# Mutating a minibinder against molybdopterin synthase

The starting design was a 76-residue helical minibinder with no reliably predicted position on its target, the molybdopterin synthase catalytic subunit from Planctomycetales. All structures and effects on binding described here were computed, not measured.

Target sequence: MIQLTHDPIDFSALTESVRSPACGAVVLFLGTVREMTNGAQTLRLAYDAYPAMAEAKIAELEAMARERWPLQEVRIVHRLGTLELGEVSVAIAVSSPHRADAFDAGRWLIDRFKAVVPIWKQEHWADGTTEWVHPGIADPPAESRESGSPLPRERGQG

Starting design: NEIKEKYNKLSDSQKKKIISILKKEFGSEGEELSENGENEEKIYELIDEYLKYIEFMGKEAFTSEEDAEEFEKILQ

Structure prediction before any mutation:
Amino acid sequence: MIQLTHDPIDFSALTESVRSPACGAVVLFLGTVREMTNGAQTLRLAYDAYPAMAEAKIAELEAMARERWPLQEVRIVHRLGTLELGEVSVAIAVSSPHRADAFDAGRWLIDRFKAVVPIWKQEHWADGTTEWVHPGIADPPAESRESGSPLPRERGQG
Amino acid sequence: NEIKEKYNKLSDSQKKKIISILKKEFGSEGEELSENGENEEKIYELIDEYLKYIEFMGKEAFTSEEDAEEFEKILQ
């Protein structure tokens, strides 16, 4: 189950949903909003996405992970909109017969998620300023190398 | 509206190809193209996301790089 939602993530229900008598391992990753980023105080974060492409890429990542590891269930949920300190922005739950596969797949999934899924965040700093950031750009296209700026916010033309 | 104008100038065969590529790449969102009474607005939305993803991640990040190359060429 792959989901973009504006609602708070029920990660306890998510974790239970991947359990199976066939699985000896469940791994849960939670991304949470931290109060300090690079020495500056964060008030809140806002997340936005290209939603159809984000869902398509997340589904592709699940399919790739299932080809590499013996996974029973994979659940990935990312929250969009404005989040307060300590709230969960992303949850990835993975079940597998054995813990090595569950950990390896879980780590791979979050790393790939941050690299290829078109979701980015807007930092709302304590001083009232804001900044858009894409957390996973390691090797941006040539036109964006110098800027490091967030992707365009023109989705939906407004 | 630049996307709308470009799409509407396409031949019927080019439009079928664009829709085929969108259905392949977007899964359930792509399947809605044939069942939604407002298919044209969804088509424009998915074209925009597809082109933006080419710009952001490059054609090699798609399920089919060849489809991404053709998609971009058709909508130049």

Each candidate was made from the working design, the best one so far, and compared with it. Mutations carried forward only where stated.

## Candidate 1: E29Q

E29Q replaced the binder's loop residue Glu29, whose contacts were undefined, with a neutral amide. The candidate ranked higher and became the working design. Gln29 packed against target Ala52 and hydrogen-bonded to target Glu55. Removing a negative charge beside that glutamate probably relieved repulsion.

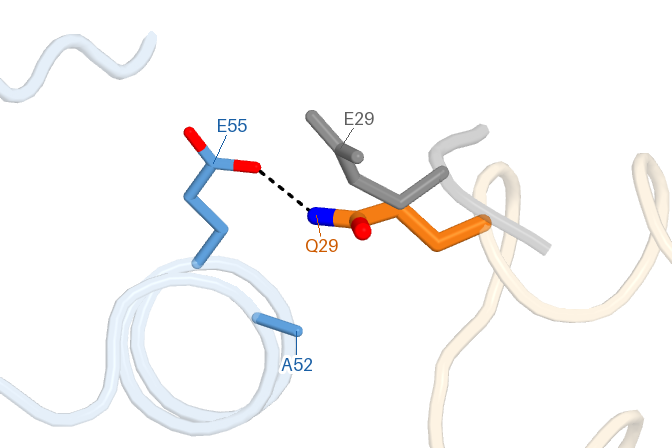
E29Q beside target Ala52 and Glu55, with the old side chain gray, the new one orange and target residues blue. The close-ups each come from a single predicted structure, whose polar contacts are dashed; the text follows the consensus of the predictions, so the two can differ.

## Candidate 2: Y53F

Y53F removed the hydroxyl from binder Tyr53 in helix 3, which lay against target Met53, Lys57 and Pro118 and hydrogen-bonded to the target's Val116 backbone. Predicted affinity decreased. The binder's placement became uncertain, suggesting that the hydroxyl's bond anchored it in a way the ring alone could not.

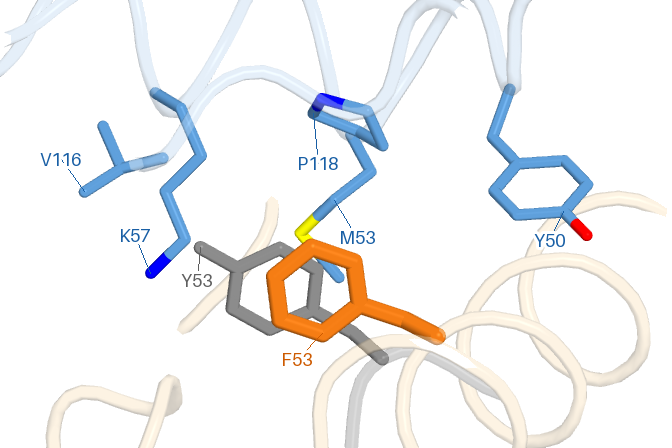
Y53F with target Tyr50, Met53, Lys57, Val116 and Pro118.

## Candidate 3: E49L and M57E

E49L changed binder Glu49 in helix 3, which touched target Tyr50 and Ala52 and hydrogen-bonded to the backbone of target Ala52 and Met53. M57E changed the binder's loop residue Met57, which rested on target Val116 and Ile137. The pair ranked far lower. No dependable pose emerged. Leucine cannot make side-chain hydrogen bonds, and glutamate suits a nonpolar patch poorly, so either could have been responsible.

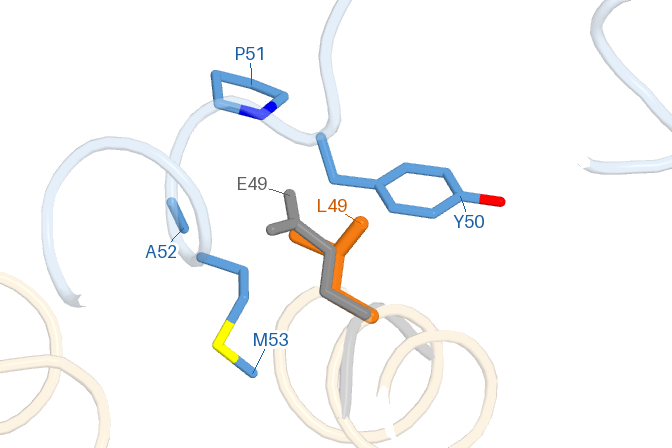
E49L laid onto the earlier design's pose, with target Tyr50 through Met53.

## Candidate 4: D48F and F56Y

In binder helix 3, D48F replaced Asp48, which had no steady partner, and F56Y replaced Phe56, which grazed target Ile137. The result was a predicted gain, and both mutations were kept. The binder shifted, with both new rings against target Tyr50 and binder Tyr56 also against target Trp120. Added aromatic packing plausibly helped, though neither mutation was tested alone.

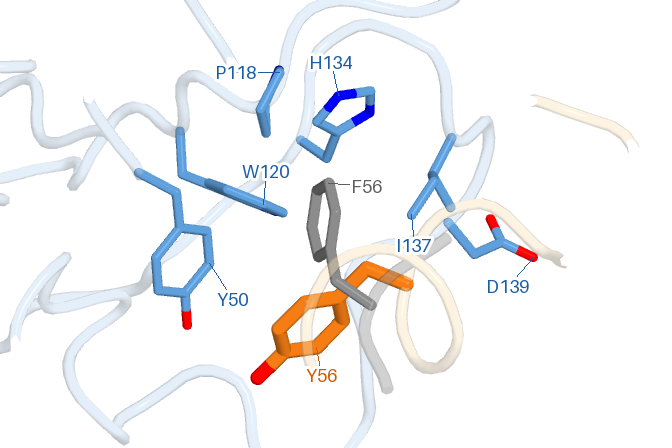
F56Y among target residues including Tyr50, Trp120 and Ile137.

## Candidate 5: F26E and T63L

F26E altered binder Phe26 in helix 2, which covered target Ala52 and Met53. T63L altered binder Thr63, a loop residue that brushed target Lys57 and Glu60. Predicted affinity fell sharply. The binder could no longer be placed reliably, perhaps because a carboxylate had replaced a ring on nonpolar surface, although the leucine may have contributed.

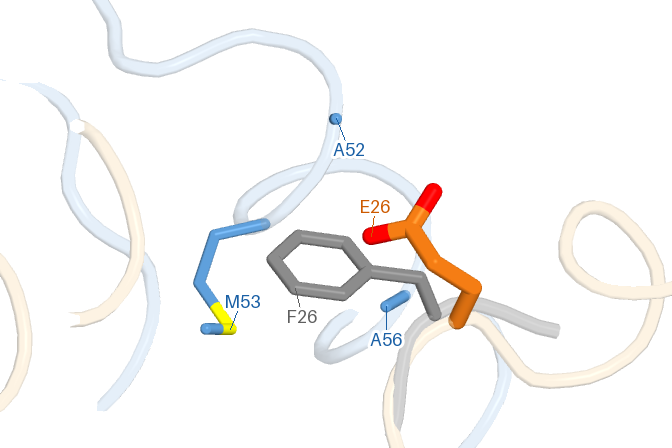
F26E laid onto the earlier design's pose, with target Ala52, Met53 and Ala56.

## Candidate 6: E49D and K52E

E49D shortened binder Glu49, which contacted target Tyr50, Pro51 and Ala52 and bonded to the adjacent backbone. K52E reversed the charge of binder Lys52 in helix 3, which leaned on target Tyr50. The candidate ranked much worse. Its pose was unresolved. Aspartate may have been too short to reach the backbone, but the charge reversal could also explain the loss.

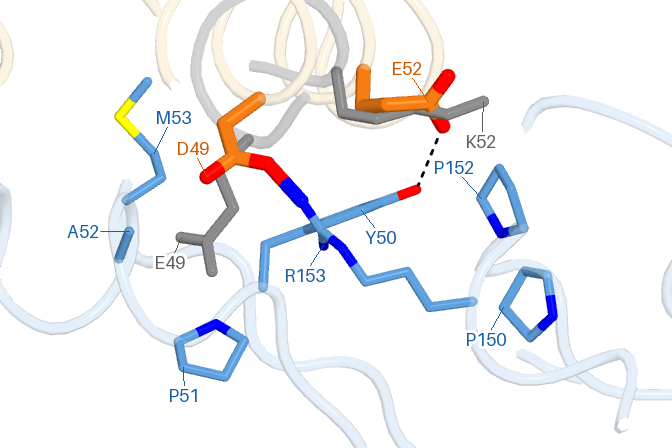
E49D and K52E near target residues including Tyr50, Pro51, Ala52 and Met53.

## Candidate 7: M57N

M57N replaced binder Met57, which now nestled against target Val116, Pro118 and His134. The mutation was predicted to impair binding. Asn57 only skimmed target Ala115 and Ile137, and binder Glu25 lost its contacts, including a salt bridge to target Lys57. A short polar amide probably filled this largely nonpolar patch less well.

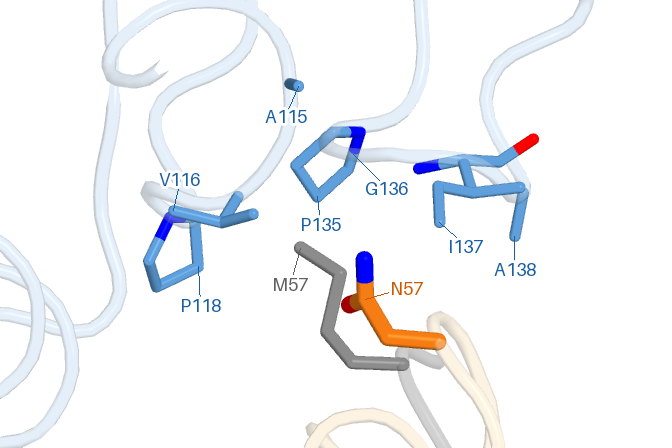
M57N with target residues including Ala115, Val116, Pro118 and Ile137.

## Candidate 8: E2R, K52A and M57L

E2R changed binder Glu2 in helix 1, which lacked a stable contact. K52A trimmed the lysine lying on target Tyr50, and M57L replaced the methionine on target Val116, Pro118 and His134. Together they ranked lower.

In a shifted pose, binder Arg2 and target Gln157 shared a hydrogen bond between backbones. Binder Ala52 still touched target Tyr50, but binder Tyr56 no longer did, and binder Leu57 traded target Val116 for Ile137. Branched leucine may have fitted less well than flexible methionine, though its effect was not isolated.

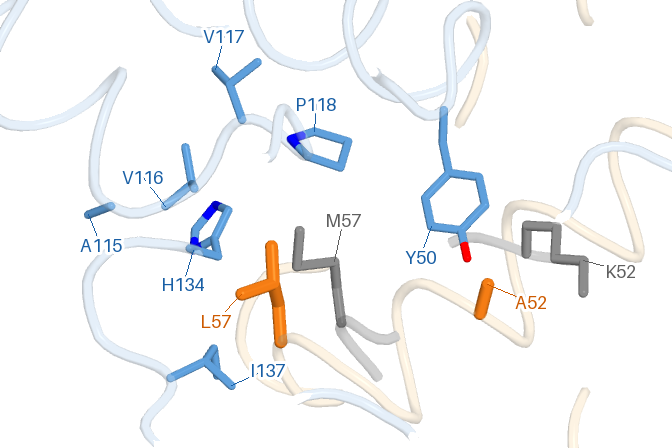
M57L and K52A with target residues including Tyr50, Val116, Pro118 and His134.

## Candidate 9: Q29E and F48M

Q29E restored an acid where binder Gln29 met target Ala52 and Glu55, while F48M removed the ring of binder Phe48 from target Tyr50. A large predicted loss followed. No trustworthy pose remained. Renewed repulsion from target Glu55 and lost aromatic packing were both plausible causes.

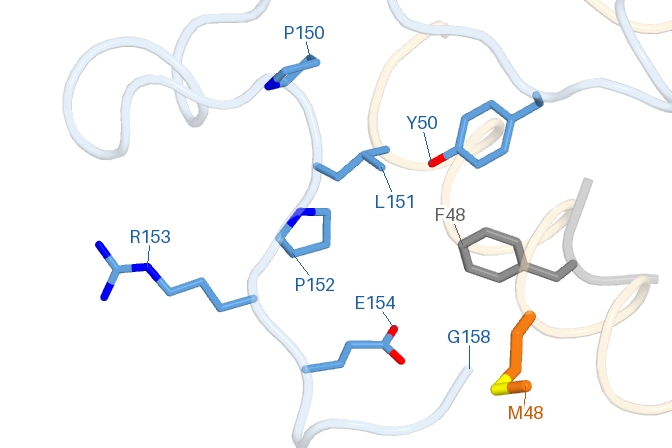
F48M with target residues including Tyr50, Pro150 and Leu151.

## Candidate 10: E2D and Y50F

E2D shortened binder Glu2, still without a regular partner, and Y50F removed the hydroxyl from binder Tyr50 in helix 3, which lightly touched target Met53. The ranking was essentially unchanged, and neither mutation was kept. Asp2 remained unengaged and Phe50 retained the light contact, suggesting that this hydroxyl mattered little here.

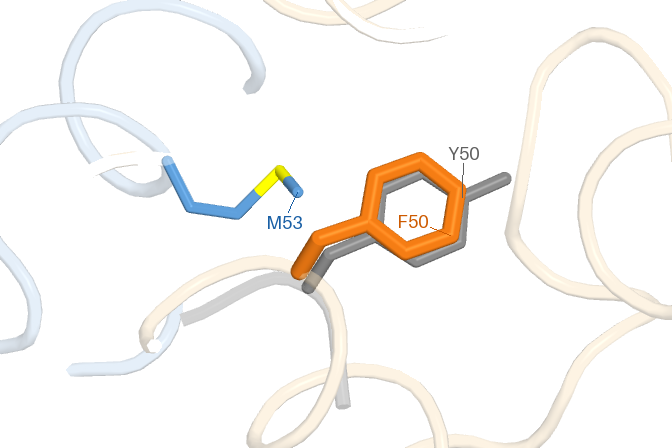
Y50F beside target Met53.

## Candidate 11: F26Y and T63R

F26Y added a hydroxyl to binder Phe26, over target Ala52 and Met53. T63R replaced binder Thr63, at the fringe of target Lys57 and Glu60. Predicted affinity increased, making this the working design.

Tyr26 kept the ring's contacts, and Arg63 formed a salt bridge with target Glu60. Binder Tyr50 settled onto target Met53, while binder Gln29 switched its hydrogen bond from target Glu55 to the target's Ala52 backbone. The charge pair offered a likely explanation, but the two mutations were not separated.

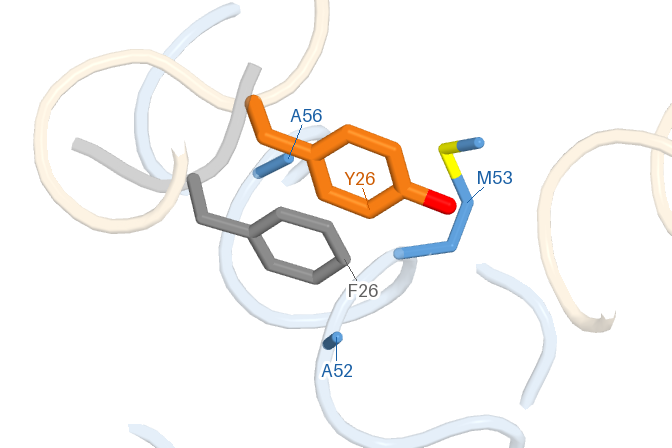
F26Y with target Ala52, Met53 and Ala56.

## Candidate 12: E25I, Y26F and E49Y

E25I replaced binder Glu25 in helix 2, which touched target Met53 and paired with target Lys57 near Glu60. Y26F reverted the ring over target Ala52 and Met53, and E49Y replaced the glutamate bonded to their backbone. This combination ranked far worse. The binder had no clear placement. A bulky tyrosine probably could not reproduce those backbone bonds, though the other changes may have added to the loss.

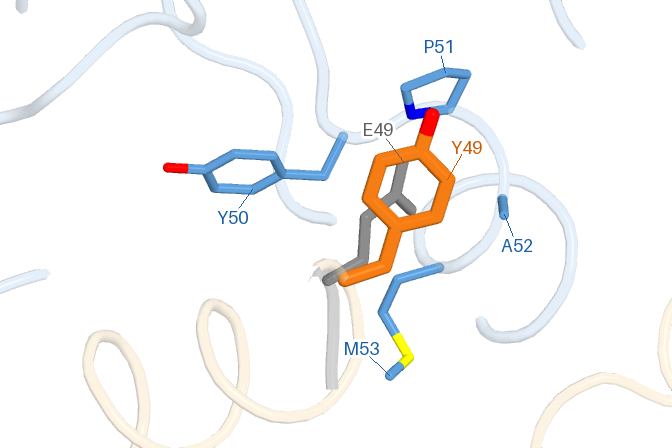
E49Y laid onto the earlier design's pose, with target Tyr50 through Met53.

## Candidate 13: Q29E and R63E

Q29E changed binder Gln29, bonded to the target's Ala52 backbone, and R63E changed binder Arg63, paired with target Glu60. They were predicted to impair binding severely. Binder Glu29 now sat near target Glu55, and binder Glu63 against target Glu60. Both placed acid beside acid, pointing to electrostatic repulsion.

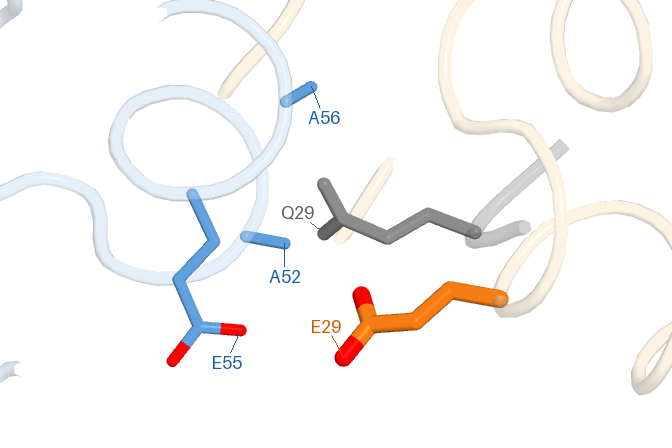
Q29E with target Ala52, Glu55 and Ala56.

## Candidate 14: E49A, K52R and Y56L

E49A removed the binder carboxylate that held the backbone of target Ala52 and Met53. K52R replaced the lysine on target Tyr50, and Y56L the ring on target Tyr50 and Trp120. Predicted affinity decreased greatly. New contacts could not be assigned. Lost hydrogen bonds and aromatic packing were likely causes, while the arginine's role remained unknown.

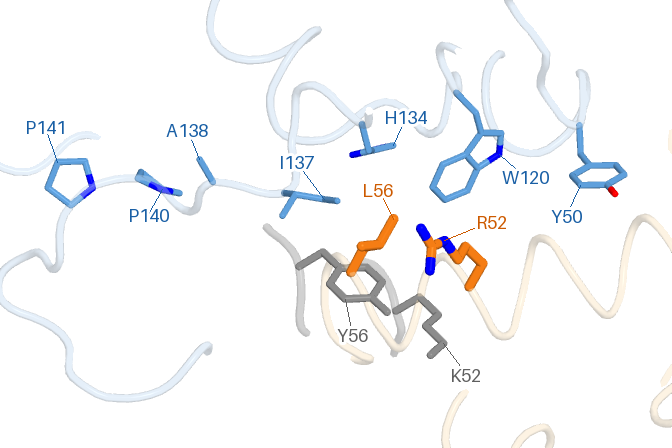
Y56L and K52R with target residues including Tyr50, Trp120 and His134.

## Candidate 15: Y56A, M57E and R63T

Y56A removed the binder ring contacting target Tyr50 and Trp120. M57E replaced the methionine on target Val116, His134 and Ile137, and R63T removed the partner of target Glu60. The candidate ranked much lower. It found no convincing pose, presumably because aromatic packing, nonpolar contact and a salt bridge were given up together.

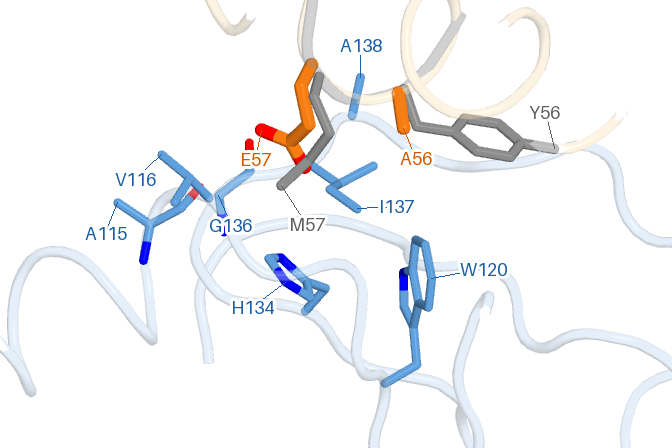
Y56A and M57E laid onto the earlier design's pose, near target Val116, Trp120, His134 and Ile137.

## Candidate 16: Y56F, A61T and F62W

Y56F changed binder Tyr56, on target Tyr50 and Trp120. In the following binder loop, A61T changed Ala61, whose backbone hydrogen-bonded to target Lys57, and F62W enlarged Phe62, on target Met53. The set was predicted to improve binding and was carried forward.

Phe56 packed against target Trp120 and Pro150, Thr61 kept the backbone bond and added contact with target Val116, and Trp62 only grazed target Lys57. Binder Met57 reached target Trp120, while binder Glu25 lost its contacts. Extra nonpolar packing may have outweighed the losses, but no single mutation could be credited.

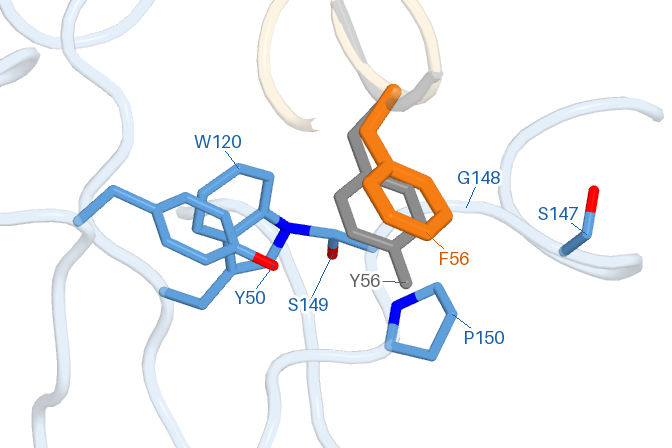
Y56F, with the old binder laid onto the new pose, near target Tyr50, Trp120 and Pro150.

## Candidate 17: Q29H and E49R

Q29H and E49R replaced binder Gln29 and Glu49, which both hydrogen-bonded to the backbone of target Ala52, the glutamate also reaching that of target Met53. The predicted loss was large. The pose became uncertain. Arginine donates hydrogen bonds where glutamate accepts them, a likely mismatch, although histidine may also have fitted poorly.

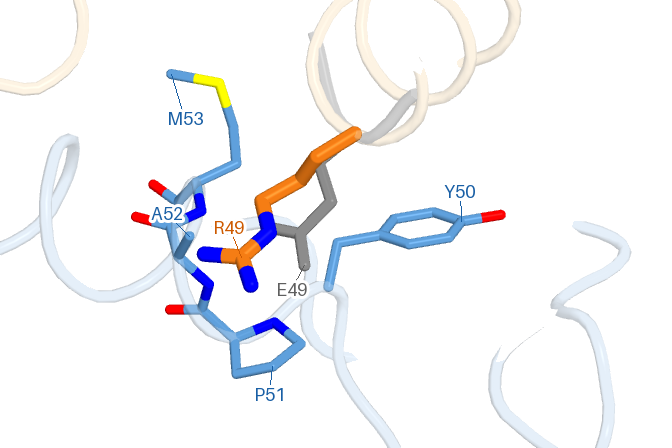
E49R laid onto the earlier design's pose, with target Tyr50 through Met53.

## Candidate 18: E49K, Y50V and M57I

E49K reversed the charge of binder Glu49, still bonded to the target backbone. Y50V shrank the binder residue on target Met53, and M57I replaced the methionine on target Val116, Trp120 and His134. The candidate ranked far lower. No reliable arrangement was predicted, possibly because lysine could not accept the backbone bonds and the branched side chains had less reach.

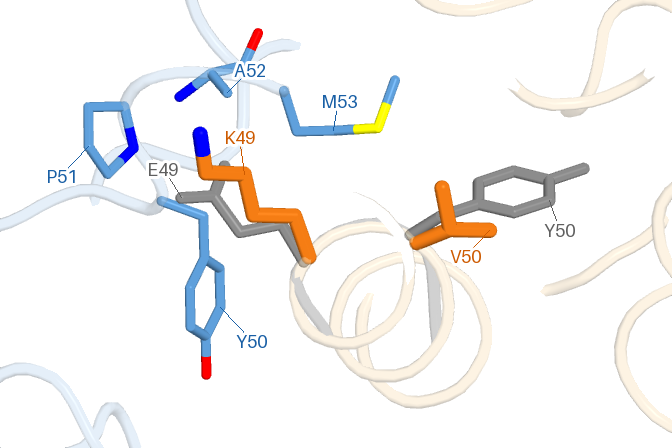
E49K and Y50V laid onto the earlier design's pose, with target Tyr50 through Met53.

## The resulting design

Candidate 16 was the best overall, ranking far higher than the start and with a confidently predicted interface. It carried F26Y, E29Q, D48F, A61T, F62W and T63R, with position 56 back at phenylalanine.

Final sequence: NEIKEKYNKLSDSQKKKIISILKKEYGSQGEELSENGENEEKIYELIFEYLKYIEFMGKETWRSEEDAEEFEKILQ

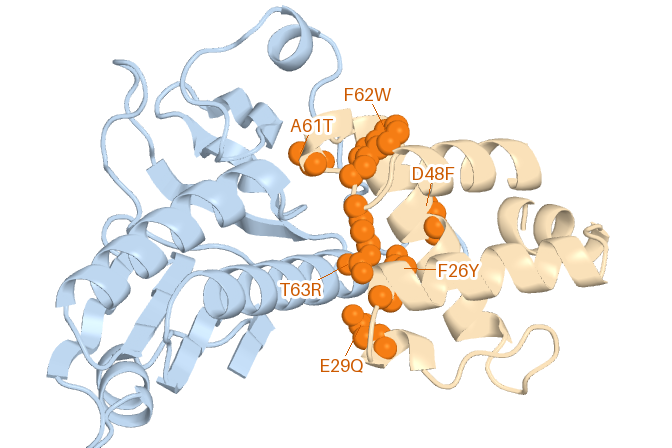
The whole final complex, with the target pale blue, the binder pale orange and side chains that differ from the start as orange spheres.

## What the predictions favored

Binder helix 3 carried much of the interface. The predictions favored two hydrogen-bonding anchors there: Glu49, bonded to the backbone of target Ala52 and Met53, and Tyr53, bonded to that of target Val116. Removing the Tyr53 hydroxyl alone lowered the ranking. Every candidate lacking Glu49 ranked far lower, although each also carried other mutations.

Around these anchors, the predictions favored aromatic binder residues at 26 and 50 against target Met53, at 48 against target Tyr50, and at 56, where phenylalanine or tyrosine served, against target Trp120. In the binder's loops they favored neutral glutamine at 29 and flexible, nonpolar methionine at 57, both supported by single mutations. Threonine at 61 and arginine at 63 had support only in combinations, and the arginine's salt bridge was not among the final design's main contacts.

The predictions argued against acids facing target Glu55 or Glu60, charged or short polar side chains on the nonpolar patches, and any change that gave up either backbone anchor.